Client: The site is a helical surface rich in leucine and isoleucine, with charged side chains scattered among them. How does a minibinder cover those oily patches without burying a charge unpaired? The target is DNA polymerase II from Sulfolobaceae, possibly just one domain of it.

Target sequence: MGRTQPSFTKAVDSQLETLSRIASRLHSYQFEKLLEKAKEKVRYLQSASYDEFINPYDLVILAMIITLAEECEKNVRS

Starting binder, 71 residues: HISKKEREETEFQIRALGRLFGIYISMIFNALMNGEISLKEFNRKLRIVEGIEKYFLSIFIEFLAKDEQNQ

Predicted starting complex, target first:
Amino acid sequence: MGRTQPSFTKAVDSQLETLSRIASRLHSYQFEKLLEKAKEKVRYLQSASYDEFINPYDLVILAMIITLAEECEKNVRS
Amino acid sequence: HISKKEREETEFQIRALGRLFGIYISMIFNALMNGEISLKEFNRKLRIVEGIEKYFLSIFIEFLAKDEQNQ
Repeated sequence: MGRTQPSFTKAVDSQLETLSRIASRLHSYQFEKLLEKAKEKVRYLQSASYDEFINPYDLVILAMIITLAEECEKNVRS
Repeated sequence: HISKKEREETEFQIRALGRLFGIYISMIFNALMNGEISLKEFNRKLRIVEGIEKYFLSIFIEFLAKDEQNQ
């Protein structure tokens, strides 16, 4: 199985920067807030060893999907 | 002003969305099979996932379209 490597962390950071530029270009406060929340989810997925099965770019997007889904579920249940 | 590489990376992310949503759906399907959520909860989660996919797609497509307008 693969392991987390220095280049993996750098790639995660690079992807977050790319997505931040997208949010800024679109003037989307909602997307920026999503990115901020997703950073914690990225660390959680790495601690669960998802980085052994998913490349760093995909891991960031998956973290954002999970983050937004959790927010939607909280709003619906409330 | 995005570079050609940035445009190609964004287009790659759009193509990858189906695979990534497939992974997430598999996660919640496994929760259903393990008895951690009900079928009703599973169906509600699927509807939420569908909306999220549309949201991300709209973001990436809008970004690519704005770059073209600024050229």

Consultant: It needs side chains that suit the surface in both shape and polarity, presented here by two helices. Every structure and effect on binding we discuss is computed by a predictive model, not measured. Each mutant is compared with the template, meaning the best design so far, and changes always refer to the binder.

Client: What does p.Glu41Tyr + p.Glu62Ile do, in the second helix?

Consultant: It is level with the start by the score, so the start remains the template. Binder Glu41 pairs with target Arg77, whereas Tyr41 lies against target Glu52 and Ile54 and hydrogen-bonds to Asp58 and the Glu52 backbone. Binder position 62 moves from target Leu26 to Val76. The binder sits differently, so these contacts describe another arrangement with no evident advantage.

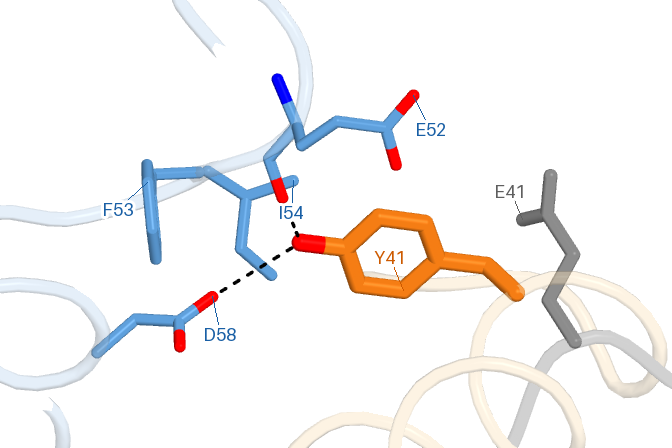
The p.Glu41Tyr site with target Glu52, Phe53, Ile54 and Asp58 in blue, the old side chain gray and the new orange, with the old binder laid onto the new pose. Only one of the repeated predictions is pictured each time, with dashes for its possible hydrogen bonds; the text follows the consensus of the predictions, so the two can differ.

Client: And p.Gln13Tyr + p.Leu20Ala, in the first helix?

Consultant: This mutant is predicted to bind far better and becomes the template. Binder Gln13 only grazes the target, while Tyr13 hydrogen-bonds to target Gln15 and nestles among Thr18, Leu19, Ile22, Tyr57 and Ile61. Binder Ala20 keeps leucine's contact with target Ile61 and trades Asp58 for Leu62. Plausibly the ring fills a hollow while alanine relieves crowding beside a charge, but their contributions cannot be separated.

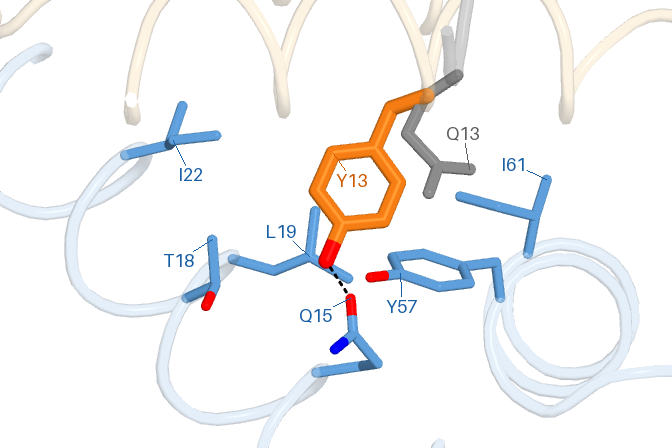
The p.Gln13Tyr site with target Gln15, Thr18, Leu19, Ile22, Tyr57 and Ile61.

Client: What about p.Phe21Lys?

Consultant: It is expected to enhance affinity, and it is carried forward. Binder Phe21 rests on target Ile65, which lysine scarcely reaches. Meanwhile binder Leu17 gains contact with target Ile61 and binder Ile52 with target Ile65, although binder Tyr24 loses target Leu62. Removing the ring may let neighbouring side chains settle closer.

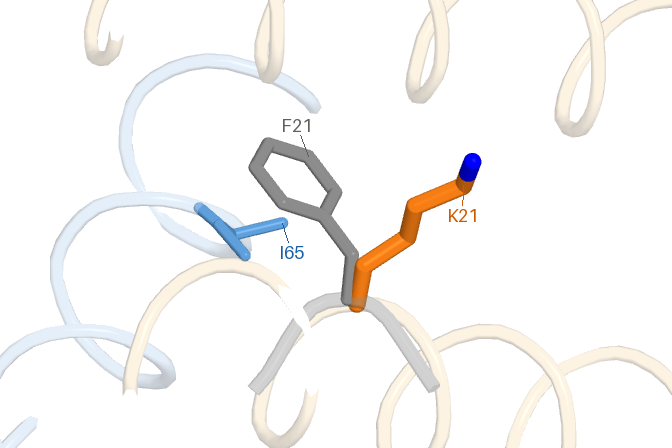
The p.Phe21Lys site with target Ile65.

Client: How does p.Glu9Ile + p.Phe63Val fare?

Consultant: It is inferior by the score, and the template stays. Binder Phe63, late in the second helix, spans target Ile22, Arg25 and Leu26; valine reaches only Leu26. Binder Ile9 has less contact with target Thr18 than glutamate has, and binder Tyr13 and Ala16 both lose target Tyr57. The missing ring is a likely cost, though either change could contribute.

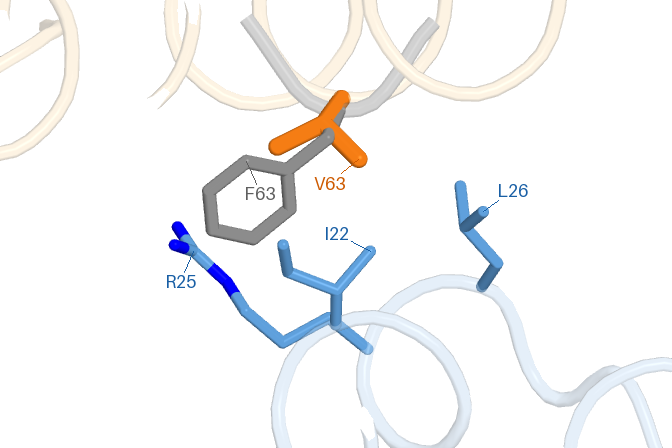
The p.Phe63Val site with target Ile22, Arg25 and Leu26.

Client: And p.Glu9Tyr + p.Phe63Ile, at the same positions?

Consultant: That pair is also predicted to bind worse. Binder Ile63 holds target Ile22 and Leu26 but misses Arg25, and binder Tyr9 merely brushes target Thr18. The same contacts with target Tyr57 disappear, and binder Phe56 loses target Phe31. Hydrophobic character at these two positions seems insufficient without a matching shape.

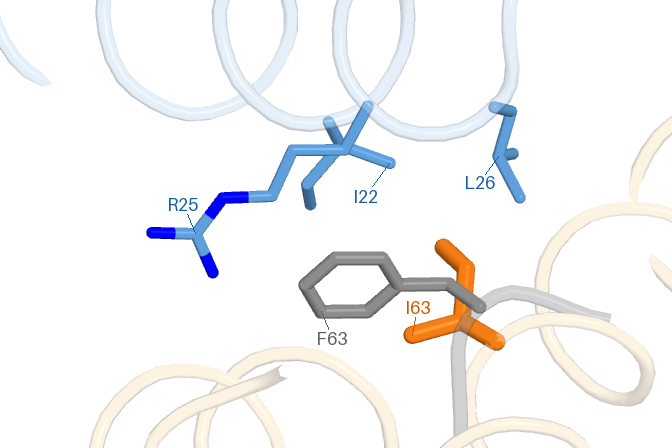
The p.Phe63Ile site with target Ile22, Arg25 and Leu26.

Client: What happens with p.Ile2Met + p.Tyr24Leu?

Consultant: It is predicted to be severely damaging. Binder position 2, in a loop, hardly meets target Arg25 with either residue. Binder Leu24 keeps tyrosine's contacts with target Ile65 and Ile66 and adds Leu62. However, binder Tyr13 loses target Thr18 and Ile22, and binder Ile23 loses target Ile54. The local contacts don't explain the drop; perhaps the first helix seats less well overall.

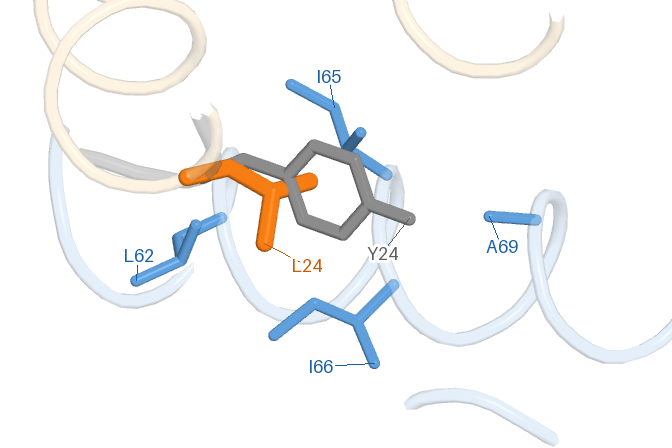
The p.Tyr24Leu site with target Leu62, Ile65, Ile66 and Ala69.

Client: What of p.Leu17His + p.Ile52Ser?

Consultant: Together they are expected to reduce affinity. Binder Ile52 covers target Ile65, Leu68 and Ala69, while serine retains only Leu68. Binder His17 keeps target Ile61 and adds Ile65. Both changes put polar groups against hydrocarbon, where shedding water probably earns little in return.

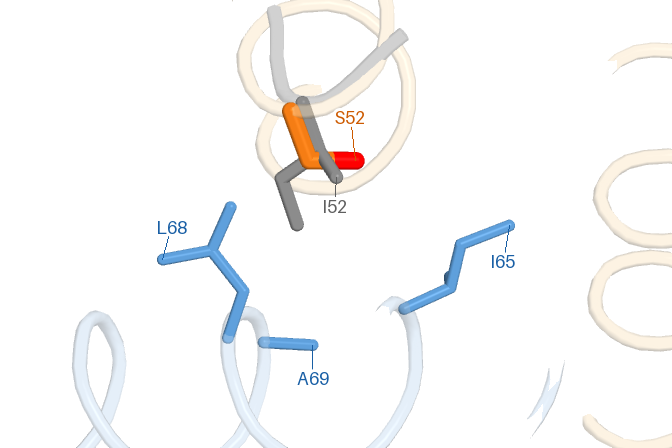
The p.Ile52Ser site with target Ile65, Leu68 and Ala69.

Client: How about p.Ile23Leu + p.Arg44Trp?

Consultant: The pair is predicted to be tolerated, without gain, so neither is kept. Binder Leu23 meets target Ile54 and Leu62 just as isoleucine does. Binder Trp44 replaces a salt bridge to target Glu73 with packing against Glu73 and Val76, which may be an even exchange.

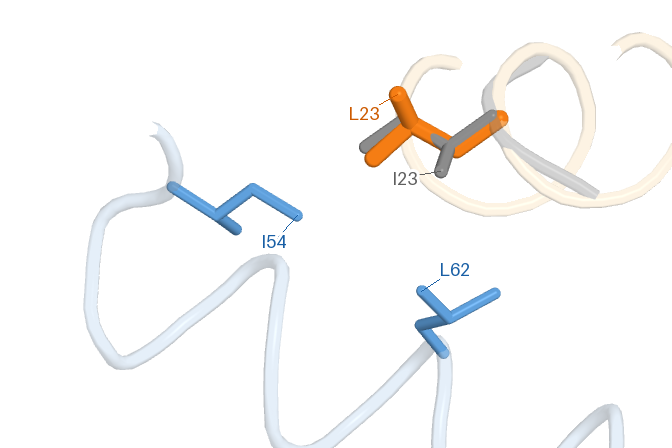
The p.Ile23Leu site with target Ile54 and Leu62.

Client: And p.Ile52Trp alone?

Consultant: It is predicted to bind far worse. Tryptophan still touches target Ile65 and Leu68 but loses Ala69, and nearby binder Tyr55 comes away from target Leu68. A larger residue reaching fewer partners suggests that the rigid indole props the helices apart where isoleucine fits between them.

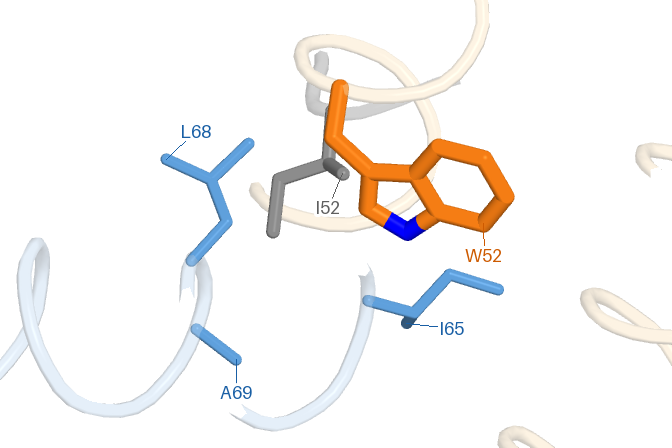
The p.Ile52Trp site with target Ile65, Leu68 and Ala69.

Client: What does p.Ala16Lys + p.Leu17Tyr give?

Consultant: A mutant far inferior by the score. Binder Ala16 sits against target Tyr57 and Asp58; lysine forms a salt bridge with Asp58 instead. Binder position 17 shifts from target Ile61 to Ile65. One turn away, binder Tyr13 loses its hydrogen bond to target Gln15 and its contacts with Ile22 and Tyr57. The added bulk apparently dislodges that tyrosine, outweighing the new charge pair.

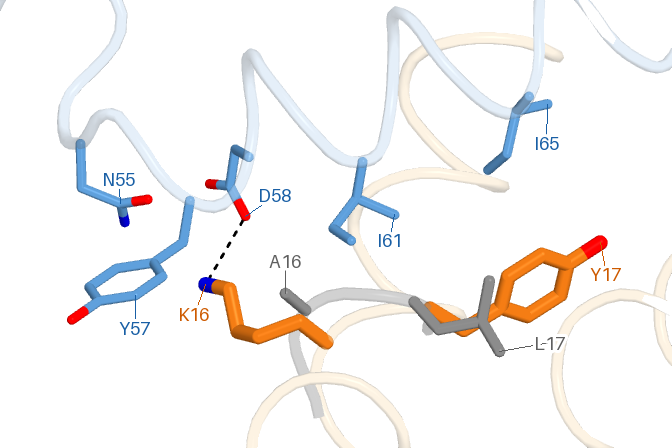
The p.Ala16Lys + p.Leu17Tyr sites with target Asn55, Tyr57, Asp58, Ile61 and Ile65.

Client: How does p.Ala20Val + p.Tyr55Gln compare?

Consultant: It is expected to reduce affinity. Binder Val20 adds target Asp58 and Ile65 to alanine's Ile61 and Leu62, but binder Ala16, Leu17 and Arg19 lose packing against target Tyr57, Ile61 and Asp58, respectively. Binder Gln55 only skims target Leu68, on which tyrosine rests. Valine may lift its neighbours away, although the loss of the ring could matter as much.

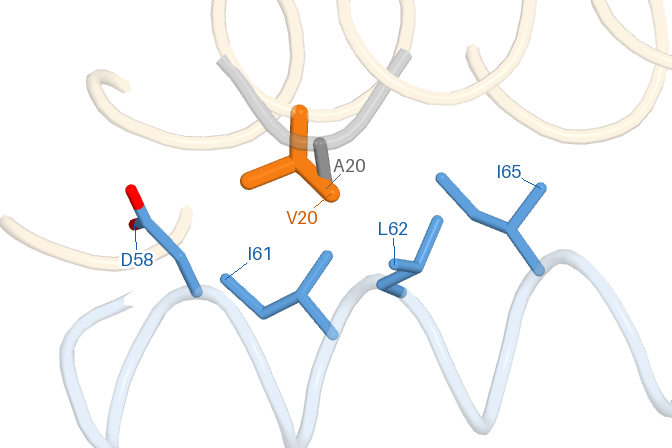
The p.Ala20Val site with target Asp58, Ile61, Leu62 and Ile65.

Client: What about p.Val49Ala?

Consultant: Predicted binding is essentially unchanged, and the template keeps valine. Binder Val49, in the second helix, has only a glancing contact with target Ile65, and alanine has no consistent partner. There seems to be little interface here to lose.

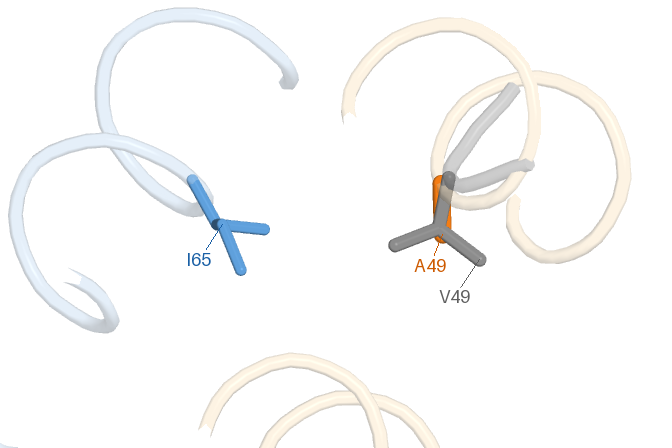
The p.Val49Ala site with target Ile65.

Client: And p.Ile59Tyr + p.Phe63Ser?

Consultant: This mutant is predicted to bind worse. Binder Tyr59 keeps target Phe31 and extends to Leu26 and Ser28, but binder Ser63 gives up target Ile22 and Arg25. Binder Glu62 loses target Leu26, and binder Tyr13 and Ala16 again lose target Tyr57. Valine, isoleucine and serine at 63 thus all accompany a decline, which points to phenylalanine's value without isolating it.

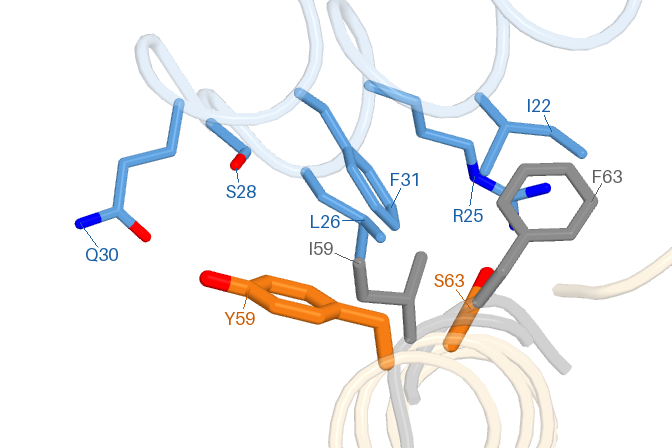
The p.Ile59Tyr + p.Phe63Ser sites with target Ile22, Arg25, Leu26, Ser28, Gln30 and Phe31.

Client: What comes of p.Phe12Arg + p.Lys66Leu?

Consultant: The pair is predicted to be advantageous, and both changes enter the template. Binder Arg12 lies along target Tyr57 as phenylalanine does and adds a hydrogen bond to it. Binder Leu66 keeps lysine's contact with target Leu26, now offering a wholly nonpolar side chain. Either the hydrogen bond or the closer chemical match could account for the gain.

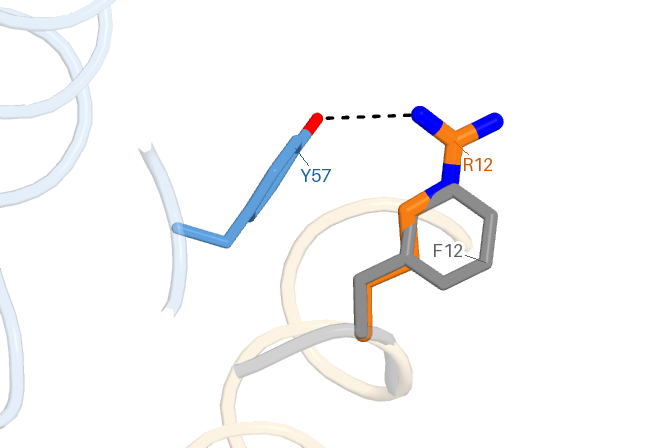
The p.Phe12Arg site with target Tyr57.

Client: How does p.Ile23Leu do by itself on this template?

Consultant: It is about equal by the score and is not adopted. Both isomers contact target Ile54 and Leu62, so this first-helix position appears indifferent to where the side chain branches.

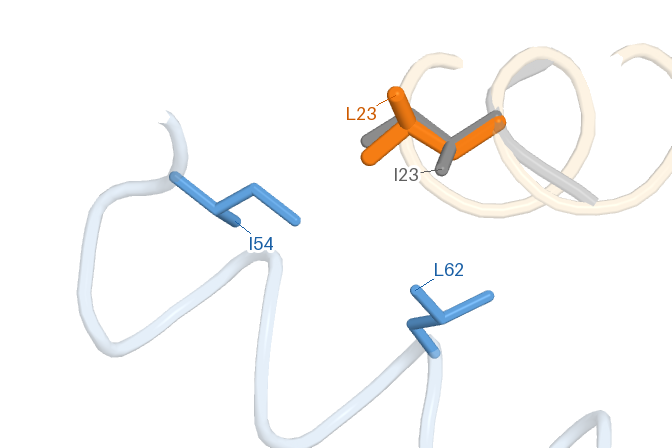
The single change p.Ile23Leu with target Ile54 and Leu62.

Client: And the charge reversal p.Arg44Glu?

Consultant: It is predicted to be tolerated, leaving the template as it is. In this template binder Arg44 only just reaches target Glu73, and glutamate is similarly marginal beside target Val76. Considering the tryptophan variant too, the position looks too peripheral for its charge to matter much.

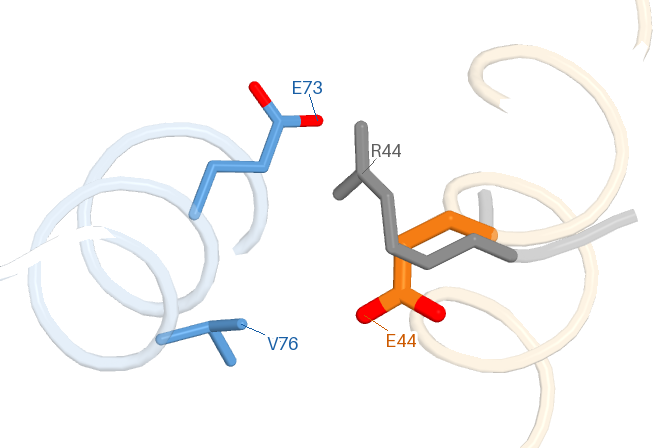
The p.Arg44Glu site with target Glu73 and Val76.

Client: What does p.Arg19Lys do?

Consultant: Expected affinity stays about the same, and arginine is retained. Binder Lys19 still lies against target Asp58 but lacks arginine's salt bridge, and binder Lys45 loses packing against target Glu73. The bridge to Asp58 probably contributes little, as is common when water competes for both charges.

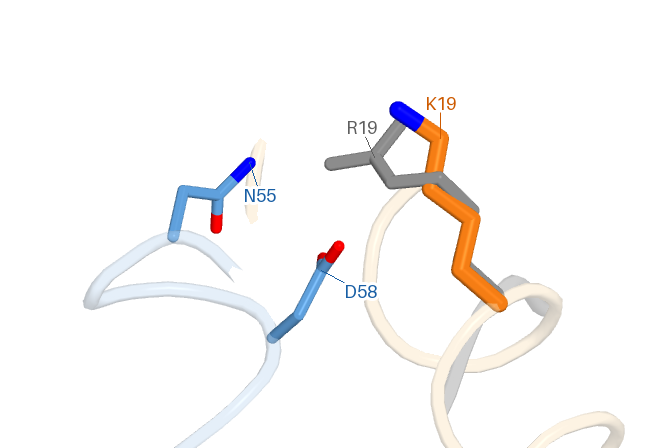
The p.Arg19Lys site with target Asn55 and Asp58.

Client: How about p.Ala16Asn + p.Ile48His?

Consultant: It is far inferior by the score and is set aside. In the template, binder Ala16 adjoins target Tyr57 and Asp58, and binder Ile48 covers target Ala69 and Cys72. The mutant cannot be placed reliably on the target, so there are no new contacts to interpret. Larger or more polar groups may disrupt these close fits, but that is conjecture.

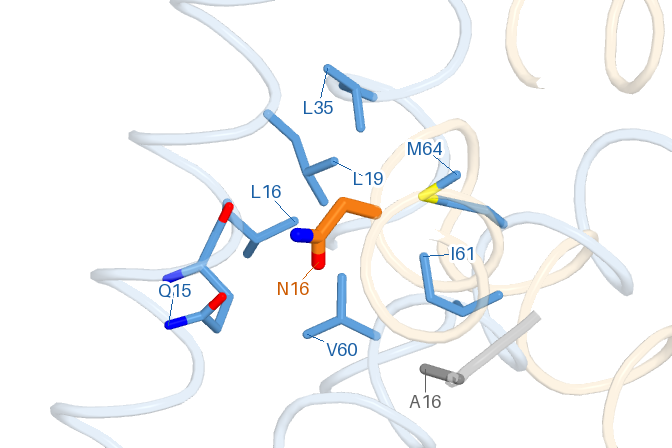
The p.Ala16Asn site, with the mutant laid onto the earlier design's pose, and target residues including Gln15, Leu19, Ile61 and Met64.

Client: Which design is best overall?

Consultant: The one carrying p.Phe12Arg + p.Gln13Tyr + p.Leu20Ala + p.Phe21Lys + p.Lys66Leu. It is predicted to bind far better than the start, and its interface is modelled with confidence.

Its sequence: HISKKEREETERYIRALGRAKGIYISMIFNALMNGEISLKEFNRKLRIVEGIEKYFLSIFIEFLALDEQNQ

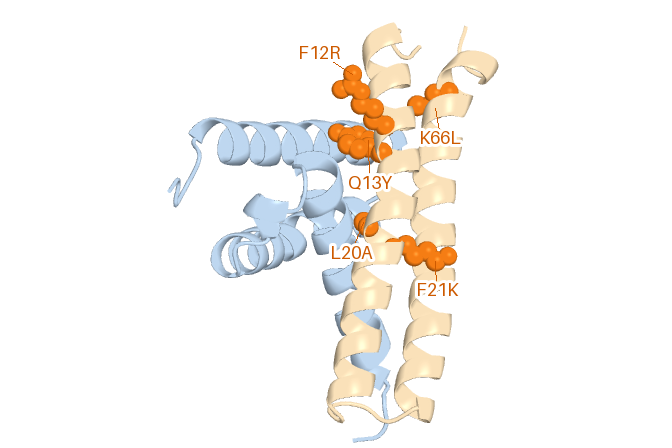
The whole final complex, target pale blue and binder pale orange, with side chains that differ from the start as orange spheres.

Client: So what does this target want from a binder?

Consultant: The predictions favor two helices with closely fitted, mostly nonpolar faces. On the first, they favor binder Tyr13 reaching among target Leu19, Ile22, Tyr57 and Ile61 while hydrogen-bonding to Gln15, along with small alanines at binder positions 16 and 20 and binder Tyr24 over target Ile65 and Ile66. Lysine is preferred to phenylalanine at 21.

On the second helix, they favor binder Ile48 and Ile52 along the target stretch from Ile65 to Cys72, and binder Phe63 across target Ile22, Arg25 and Leu26. Binder Phe56 and Phe60 also cover hydrophobic surface, though no mutant tests them. Binder Arg12 and Leu66 are favored as a pair, while positions 19, 23, 44 and 49 accept the substitutions tried.

The predictions argue against tryptophan at 52 and, less certainly because the changes come in pairs, against extra bulk at 16, 17 and 20, polar residues at 48 and 52, and removing the rings at 24, 55 and 63. A new contact is worth judging by what happens around it: several mutants predicted to bind worse gain one locally while loosening binder Tyr13.